DUF7736 domain-containing protein: minibinder design notes

The target is the DUF7736 domain-containing protein from Candidatus Naiadarchaeales.

Target sequence: MMNIDDEILALAEGEMREFFKERLSRVTKERKISVLKTLRKYGSNHWWNSKDTAFIARWQLYEDISIVPIDIFQEGLEELLGKKVMSHELIARQRLRKEAEAAVEQFDNGVLPRRKNQKEVDKIIKKAIAELRRMKRKRGVIPFEIEKNWGEIERP

Starting binder sequence: MSYEERSKKVFKNLFLSFAELAKEHGYPEEEAAELLENPPESPKELVKVFKKALKKIKKKGNKKNYEELKKKVKELLKLFNEFFGDEFEDFE

Structure prediction before any mutation:
């Protein structure tokens, strides 16, 4: 039988797992229950494990329970919004949500097609990986890191 | 980043944000500058700074600024307690 700490830690990876270990020793049982309940809402979509802080911020912004370190949330918002976000502004969730929605819409209109389905996205990613491998092979090196980092781009 | 390094960064950012918020609510700029030169070094010291600033704004007779700042500070401390493990004490 897992205790609540083990259940929470099983959902975290890498640096986020190390943060959870430290945080869990400092919070009440009620807080732990709220965190676990929130993490379980997302099934296999563990957005808190992403290495893309702007991606994390897009999910955390709509979650009342703080899952990630607040500095990661703040940094991700700054990346998403393209401006400095002071710590006291973090309590103004509705305004931040409006700003984030506008920023995402501008991004979608200028960078990526809005209607790509998962199969089409997978094809684009596979082609990009193949092209990168072809370019690196001409130089005589296939960077192991490209395959690892490409997996992060595919994460929801 | 270690938990200690993260905690120090978060604490510093919280204090800087409070200084700006207090100035927006009538706290004297000269005294805010003195706070920035001699920052609190613990959550308990930070809460004491919050209380002193609120008391000064209340003495100036601006109840609206006092009530608004007090509400925002209490919400801000609650938000940050998730990172510091409830180390920021509530106050009246």

Every structure and binding outcome below is computed, not measured: models generated the interfaces, and the effects on binding were predicted by scoring them.

Trial 1. On the starting design, the first "best design so far", the substitutions are Ser17 to Asn in helix 1 and Phe80 to Ala in helix 4. The double variant's engagement with the target likely fades, and by a large margin. Ser17 had hydrogen-bonded to target His88, through both its side chain and its backbone, and Phe80 had rested on target Ile70 and Ser87. The model finds no placement it trusts for the variant, so its new contacts can't be read. Alanine probably gives up much of the greasy surface of Phe80, but the two effects aren't separated. The starting design stays the best.

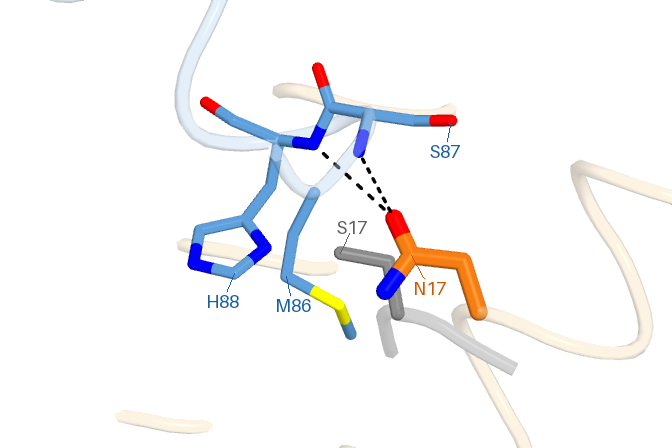
Ser17 to Asn beside target residues Met86, Ser87 and His88, with the old side chain in gray, the new one in orange and the target in blue. Dashes in these pictures mark polar contacts in a single prediction; some don't hold up in repeat predictions, and the text doesn't count them.

Trial 2. Two helix 1 substitutions are made on the starting design: Tyr3 to Gly and Glu24 to Tyr. Taken together, they appear to disfavor binding strongly. Tyr3 had lain against target Glu22 and Arg26 and hydrogen-bonded to Arg26, while Glu24 only brushed His88. No reliable placement emerges. Glycine has no side chain to replace the lost ring, a likely part of the problem, though Tyr24 may contribute. Neither substitution is kept.

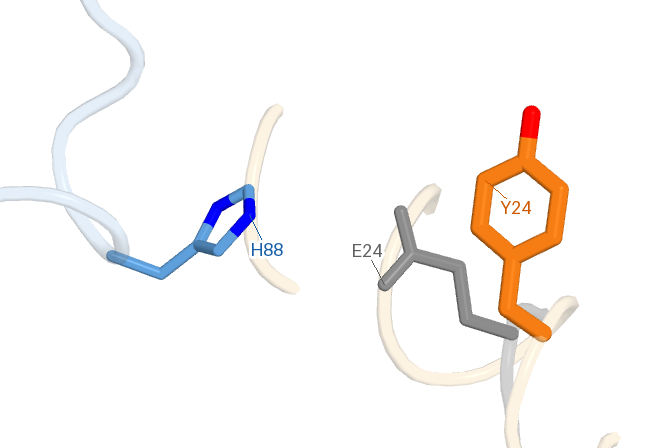
Glu24 to Tyr, laid onto the earlier design's pose, near target residue His88.

Trial 3. Three helix 4 substitutions go onto the starting design: Glu75 to Asp, Leu79 to Asn and Asn81 to Ile. The thing to know about this set is that it is predicted to weaken the interaction with the target. Asp75 still touches target Ile91, and Ile81 now lies against Arg31. Asn79, however, trades Leu79's contacts with Ile70 and Leu90 for a hydrogen bond to Arg93, and the binder's Asp86 loses its salt bridge with Arg31. A polar side chain probably suits the greasy surroundings of position 79 poorly. The starting design remains the best.

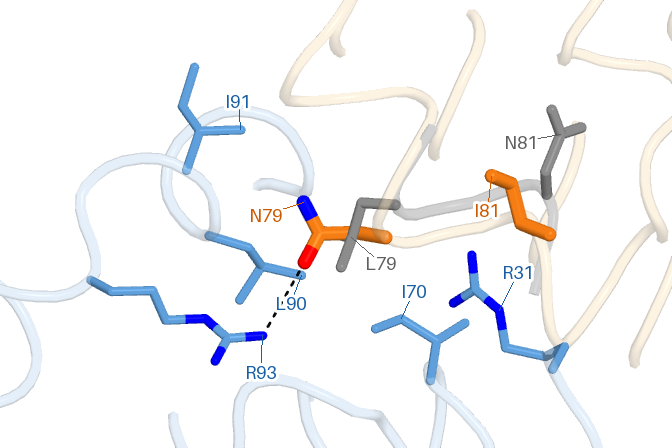
Leu79 to Asn and Asn81 to Ile, with target residues Arg31, Ile70, Leu90, Ile91 and Arg93.

Trial 4. The substitutions on the starting design are Arg6 to His in helix 1, and Leu76 to Met and Phe83 to Tyr in helix 4. The grip of this variant on the target is predicted to tighten. Arg6 had formed salt bridges with target Glu15 and Asp71. His6 gives those up but hydrogen-bonds to Asp71 and lies against Phe19, Pro69 and Ile72. Met76 keeps His88 but loses Ile91, and Tyr83 hydrogen-bonds to the backbone of Ile70. The flat histidine ring may suit its mixed greasy and acidic surroundings, but the gain belongs to the set. All three carry forward in the new best design so far.

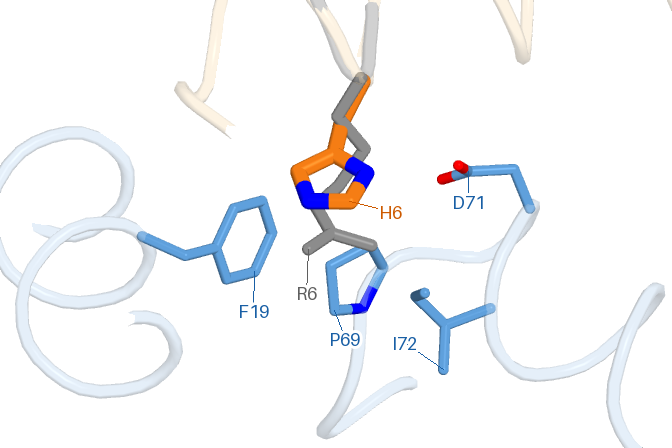
Arg6 to His, with the old binder laid onto the new pose, beside target residues Phe19, Pro69, Asp71 and Ile72.

Trial 5. Two helix 1 substitutions are made on the best design so far: Asn13 to Leu and Leu21 to Phe. The predicted change in binding is a large decrease. Asn13 had used its backbone to hydrogen-bond to target Ser87, and Leu21 had rested on His88. The variant has no trustworthy placement. A changed side chain need not remove a backbone hydrogen bond, so the earlier contacts don't explain the size of the drop. The best design stays as it was.

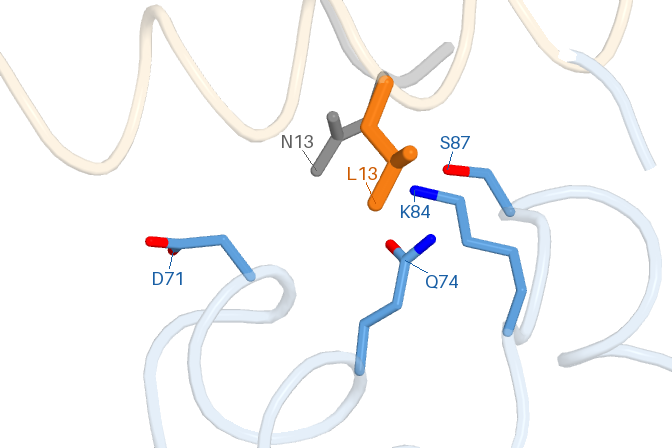
Asn13 to Leu, laid onto the earlier design's pose, near target residues Asp71, Gln74 and Ser87, with the binder's Lys84 position also falling in view.

Trial 6. The substitutions on the best design so far are His6 to Lys and Phe15 to Tyr, both in helix 1. Binding-wise, the variant is predicted to be severely impaired. His6 had touched Phe19, Pro69, Asp71 and Ile72 on the target, whereas Phe15 had no steady contact there. The model can't place the variant with confidence. Lysine could offer Asp71 a positive charge, but it lacks an aromatic ring, which may matter beside the greasy neighbors. Neither substitution is kept.

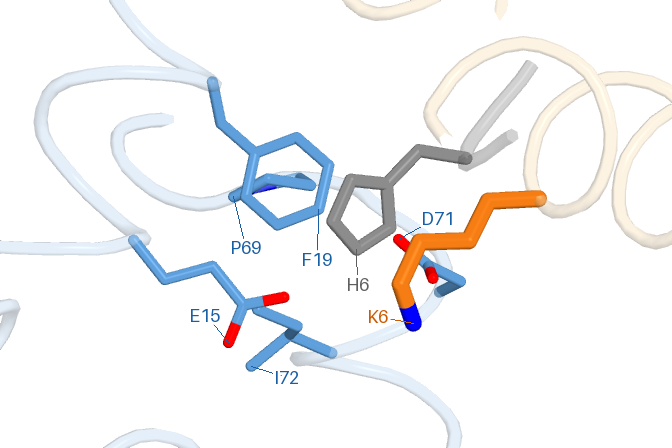
His6 to Lys, with target residues Glu15, Phe19, Pro69, Asp71 and Ile72.

Trial 7. Two helix 4 substitutions go onto the best design so far: Leu79 to Trp and Phe84 to Lys. The variant's engagement with the target likely intensifies. Leu79 had touched only Leu90; Trp79 covers Leu90, Ile91 and Arg93. Phe84 had no steady contact, while Lys84 rests on Ile70 and its backbone hydrogen-bonds to Arg23. The pose also shifts, and Asn13 gains a hydrogen bond to Gln74. Tryptophan's large ring system probably helps by covering more of the target's greasy surface, though Lys84 and the shift may share the gain. Both substitutions carry forward.

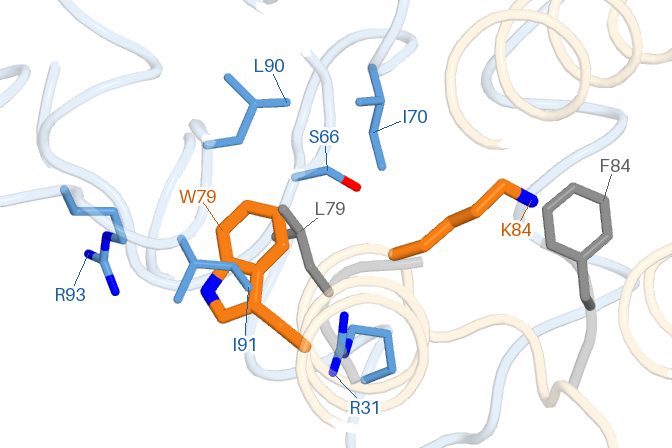
Leu79 to Trp and Phe84 to Lys, with target residues Arg31, Ser66, Ile70, Leu90, Ile91 and Arg93.

Trial 8. The substitutions on the best design so far are Met1 to Tyr in the leading loop, Ser17 to Phe in helix 1 and Lys84 to Glu in helix 4. Taken together, they appear to disfavor binding strongly. Ser17 had hydrogen-bonded to the backbone of target Ser87 and His88 and to the His88 side chain; Met1 had made only slight contact. No dependable placement is found. Phenylalanine is bulky and can't make serine's side-chain hydrogen bonds, a plausible cause among three changes. None is kept.

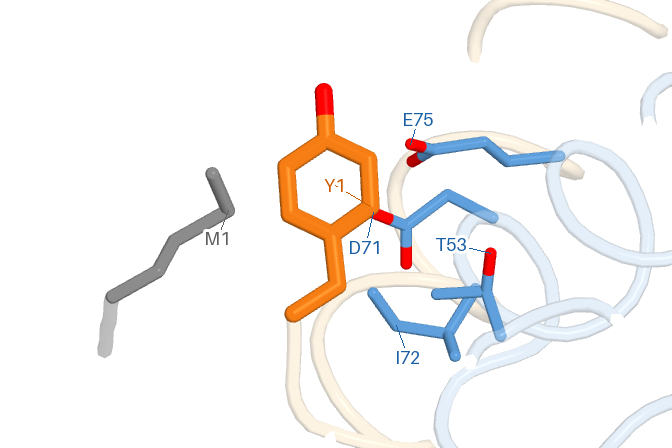
Met1 to Tyr, laid onto the earlier design's pose, near target residues Thr53, Asp71, Ile72 and Glu75.

Trial 9. Leu21 to Ile in helix 1 and Asp86 to Ala in the closing loop are made on the best design so far. The thing to know about this pair is that it is predicted to weaken the interaction with the target greatly. Leu21 had rested on His88, and Asp86 had barely met Arg26 and Val27. The variant's placement is not trusted. Both changes look modest, and the earlier contacts don't account for so large a loss. The best design is unchanged.

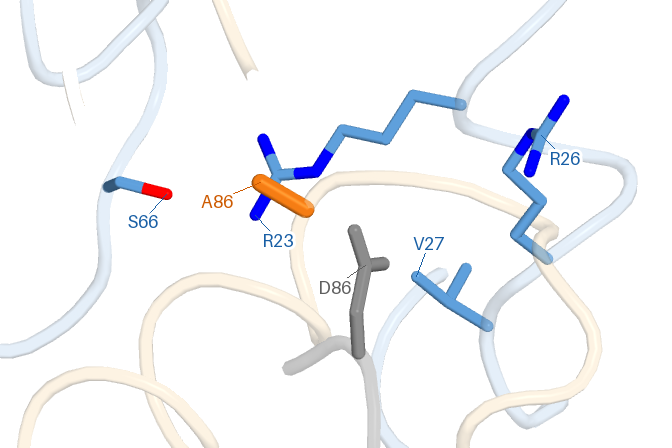
Asp86 to Ala, laid onto the earlier design's pose, near target residues Arg23, Arg26, Val27 and Ser66.

Trial 10. The substitutions on the best design so far are His6 to Arg in helix 1 and Trp79 to Ile in helix 4. The grip of the variant on the target is predicted to loosen dramatically. His6 had hydrogen-bonded to Asp71, and Trp79 had covered Leu90, Ile91 and Arg93. No credible placement replaces them. Isoleucine is greasy but much smaller than tryptophan, so lost coverage may contribute; the trial can't separate that from the change at position 6. Neither is kept.

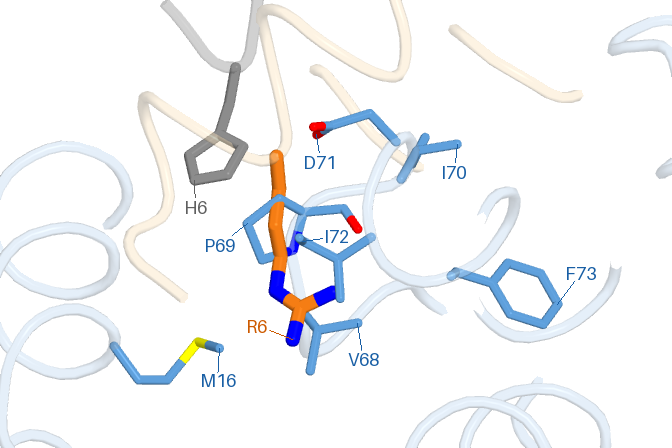
His6 to Arg, laid onto the earlier design's pose, near target residues Met16, Val68, Pro69, Ile70, Asp71, Ile72 and Phe73.

Trial 11. On the best design so far, Asn13 in helix 1 becomes His and Asp86 in the closing loop becomes Glu. The predicted change in binding is a large decrease. Here the contacts can be read: His13 keeps the backbone hydrogen bond to target Ser87 but loses Asn13's hydrogen bond to Gln74. The pose shifts, and Ser17 and Tyr83 each lose some hydrogen bonding. Asn13's small polar side chain may suit Gln74 better than a histidine ring does, but Glu86 changed too. Both substitutions are dropped.

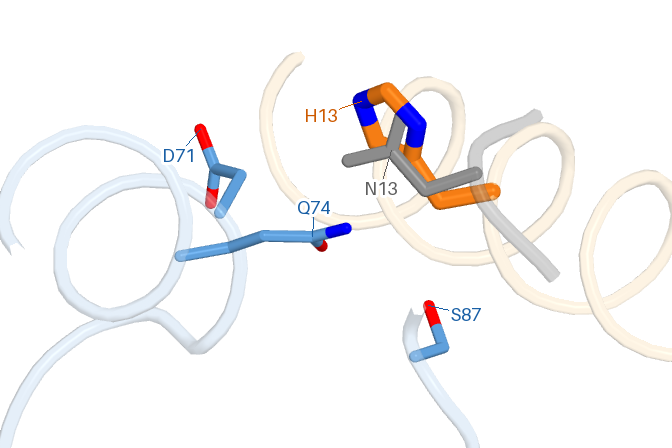
Asn13 to His, with target residues Asp71, Gln74 and Ser87.

Trial 12. The substitutions on the best design so far are Ser17 to Ala in helix 1 and Asp86 to Asn in the closing loop. Binding-wise, the variant is predicted to be severely impaired. Ser17's hydroxyl had served the hydrogen bonds to His88 and the backbone of Ser87, while Asp86 touched the target only lightly. No confident placement is found. Alanine is similar in size to serine but lacks the hydroxyl, so losing those hydrogen bonds is a reasonable suspect, though not an isolated one. The best design stands.

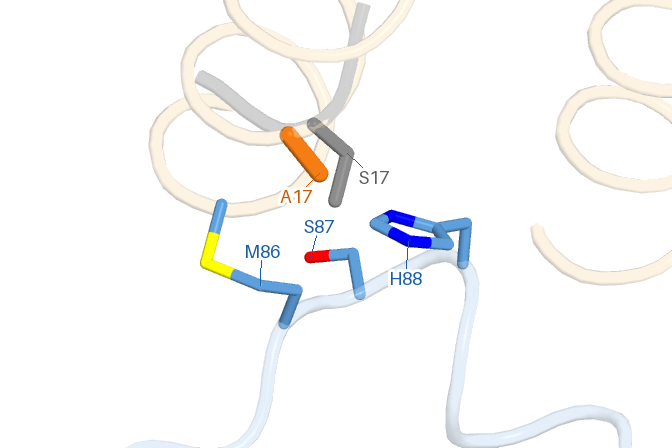
Ser17 to Ala, laid onto the earlier design's pose, near target residues Met86, Ser87 and His88.

Trial 13. His6 to Arg in helix 1 and Met76 to Leu in helix 4 are made on the best design so far. The variant's engagement with the target likely fades, and by a large margin. Arg6 gains a salt bridge with Asp71 but no longer touches Phe19 or Ile72. Leu76 still rests on His88. With the pose shifted, Asn13 loses Gln74 and Tyr3 loses Arg23, although Trp79 gains Ser66 and Ile70. The new charge pairing apparently doesn't compensate for the other changes. Neither substitution is kept.

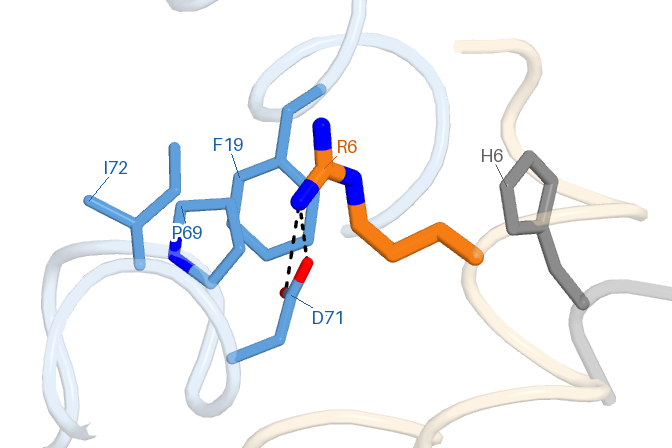
His6 to Arg, with the old binder laid onto the new pose, beside target residues Phe19, Pro69, Asp71 and Ile72.

Trial 14. The substitutions on the best design so far are Tyr83 to Leu at the end of helix 4 and Gly85 to Met in the loop after it. Taken together, they appear to disfavor binding. Leu83 keeps Ile65, Ser66 and Ile70 but loses contact with Asp64 and Phe73, along with the hydrogen bonds Tyr83 made to Gln60, Arg31 and Ser66. Met85 adds little. Leucine has no ring to cover this wide patch, which may explain part of the loss. The best design is unchanged.

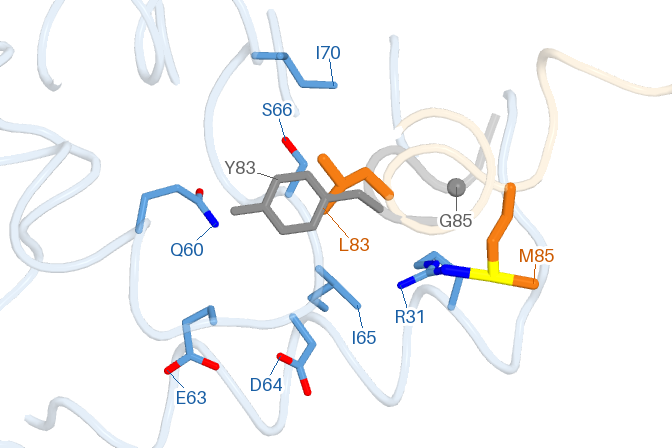
Tyr83 to Leu and Gly85 to Met, with target residues Arg31, Gln60, Glu63, Asp64, Ile65, Ser66 and Ile70.

Trial 15. On the best design so far, Met76 in helix 4 becomes Phe and Glu87 in the closing loop becomes Gly. The thing to know about this pair is that it is predicted to strengthen the interaction with the target. Met76 had touched only His88; Phe76 also reaches Ser87 and Ile91. Position 87 has no steady contact before or after. The pose shifts, costing Tyr83 some hydrogen bonds while Met1's backbone gains one to Glu15. The broad aromatic ring probably helps at position 76, though Gly87 can't be ruled out. Both substitutions carry forward.

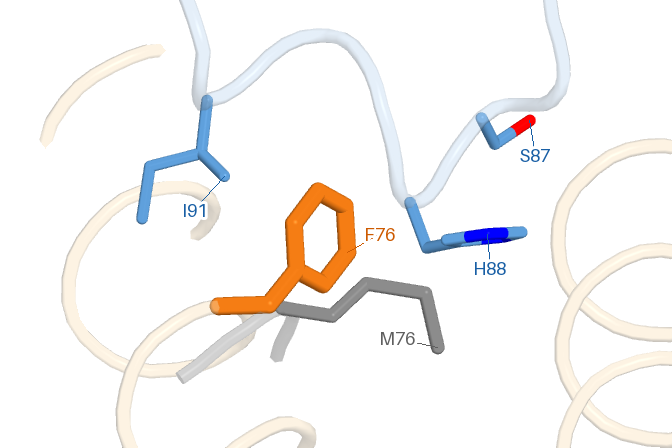
Met76 to Phe, with the old binder laid onto the new pose, beside target residues Ser87, His88 and Ile91.

Trial 16. Met1 to Asp and Asp90 to Tyr, in the leading and closing loops, are made on the best design so far. The grip of the variant on the target is predicted to loosen dramatically. Met1's backbone had hydrogen-bonded to Glu15, and Asp90 had no steady contact. The variant has no trusted placement. A negative Asp1 near the negative Glu15 may be unfavorable, but Tyr90 changed as well. Neither is kept.

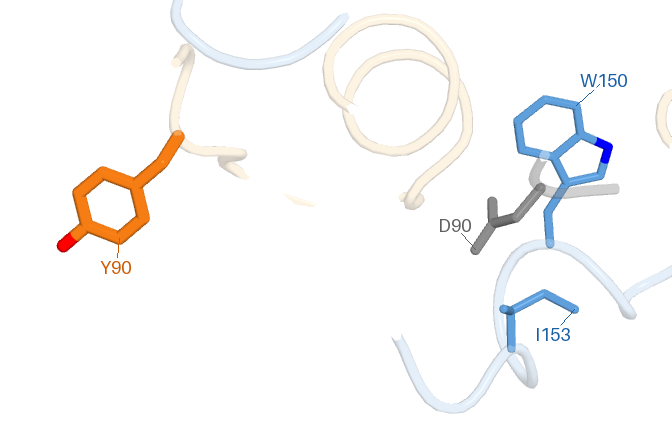
Asp90 to Tyr, laid onto the earlier design's pose, near target residues Trp150 and Ile153.

Trial 17. The substitutions on the best design so far are Tyr83 to Phe at the end of helix 4 and Glu89 to Val in the closing loop. The predicted change in binding is essentially none. Phe83 loses the side-chain hydrogen bond to Gln60 but still rests on that residue, keeps Asp64, Ile65, Ser66 and Ile70, and adds Phe73. Val89, like Glu89, has no steady contact. The ring may matter more here than the hydroxyl. With no gain, the design from trial 15 remains the best.

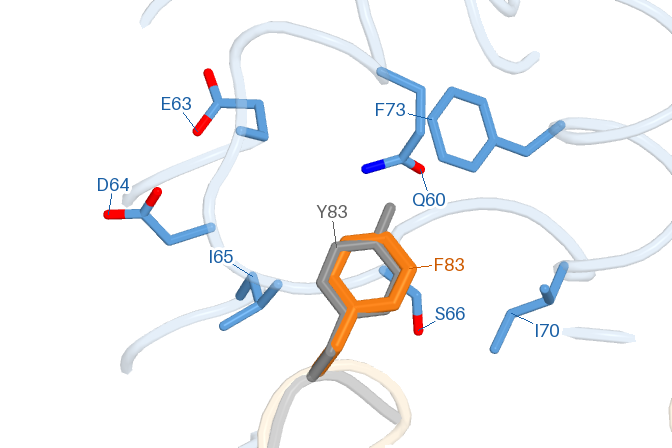
Tyr83 to Phe, with target residues Gln60, Glu63, Asp64, Ile65, Ser66, Ile70 and Phe73.

The overall best is therefore the trial 15 design, which carries His6, Phe76, Trp79, Tyr83, Lys84 and Gly87. It is predicted to bind far better than the starting design, through a confidently modelled interface.

Final binder sequence: MSYEEHSKKVFKNLFLSFAELAKEHGYPEEEAAELLENPPESPKELVKVFKKALKKIKKKGNKKNYEELKKKVKEFLKWFNEYKGDGFEDFE

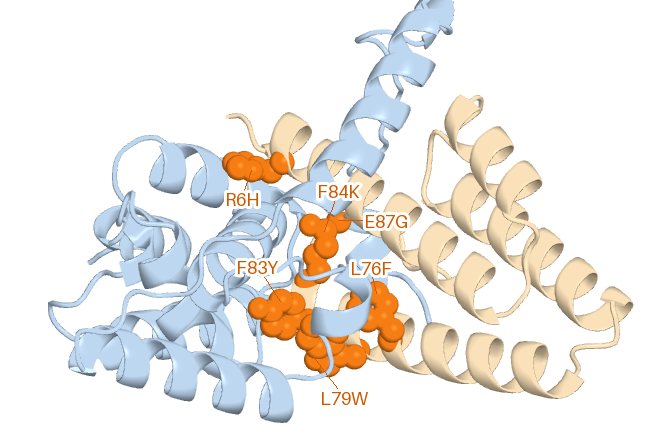
The whole final complex, with the target in pale blue, the binder in pale orange and the side chains that differ from the start as orange spheres.

What this target wants from a binder, as far as the predictions go, is two helices with different jobs. On helix 4, they favor large greasy or aromatic side chains: Trp79 over Leu90 and Ile91, Phe76 over Ser87, His88 and Ile91, and an aromatic ring at position 83 along the stretch from Asp64 to Ile70. Tyrosine and phenylalanine look interchangeable at 83. Asparagine or isoleucine at 79 and leucine at 83 all appear in weaker variants.

On helix 1, the predictions favor side chains that combine fit with hydrogen bonding. His6 meets Asp71 and its greasy neighbors, and every later variant with lysine or arginine there fares far worse, so positive charge alone seems insufficient. Ser17 looks best left alone: asparagine, phenylalanine and alanine all coincide with large losses, always alongside another change. Asn13, Leu21 and Tyr3 also seem worth keeping, on thinner evidence. Asp86 is unresolved, since its replacements were never tested alone. The safest course is to keep the small polar contacts around Ser87 and His88, build broad greasy cover beside them, and test uncertain positions one at a time.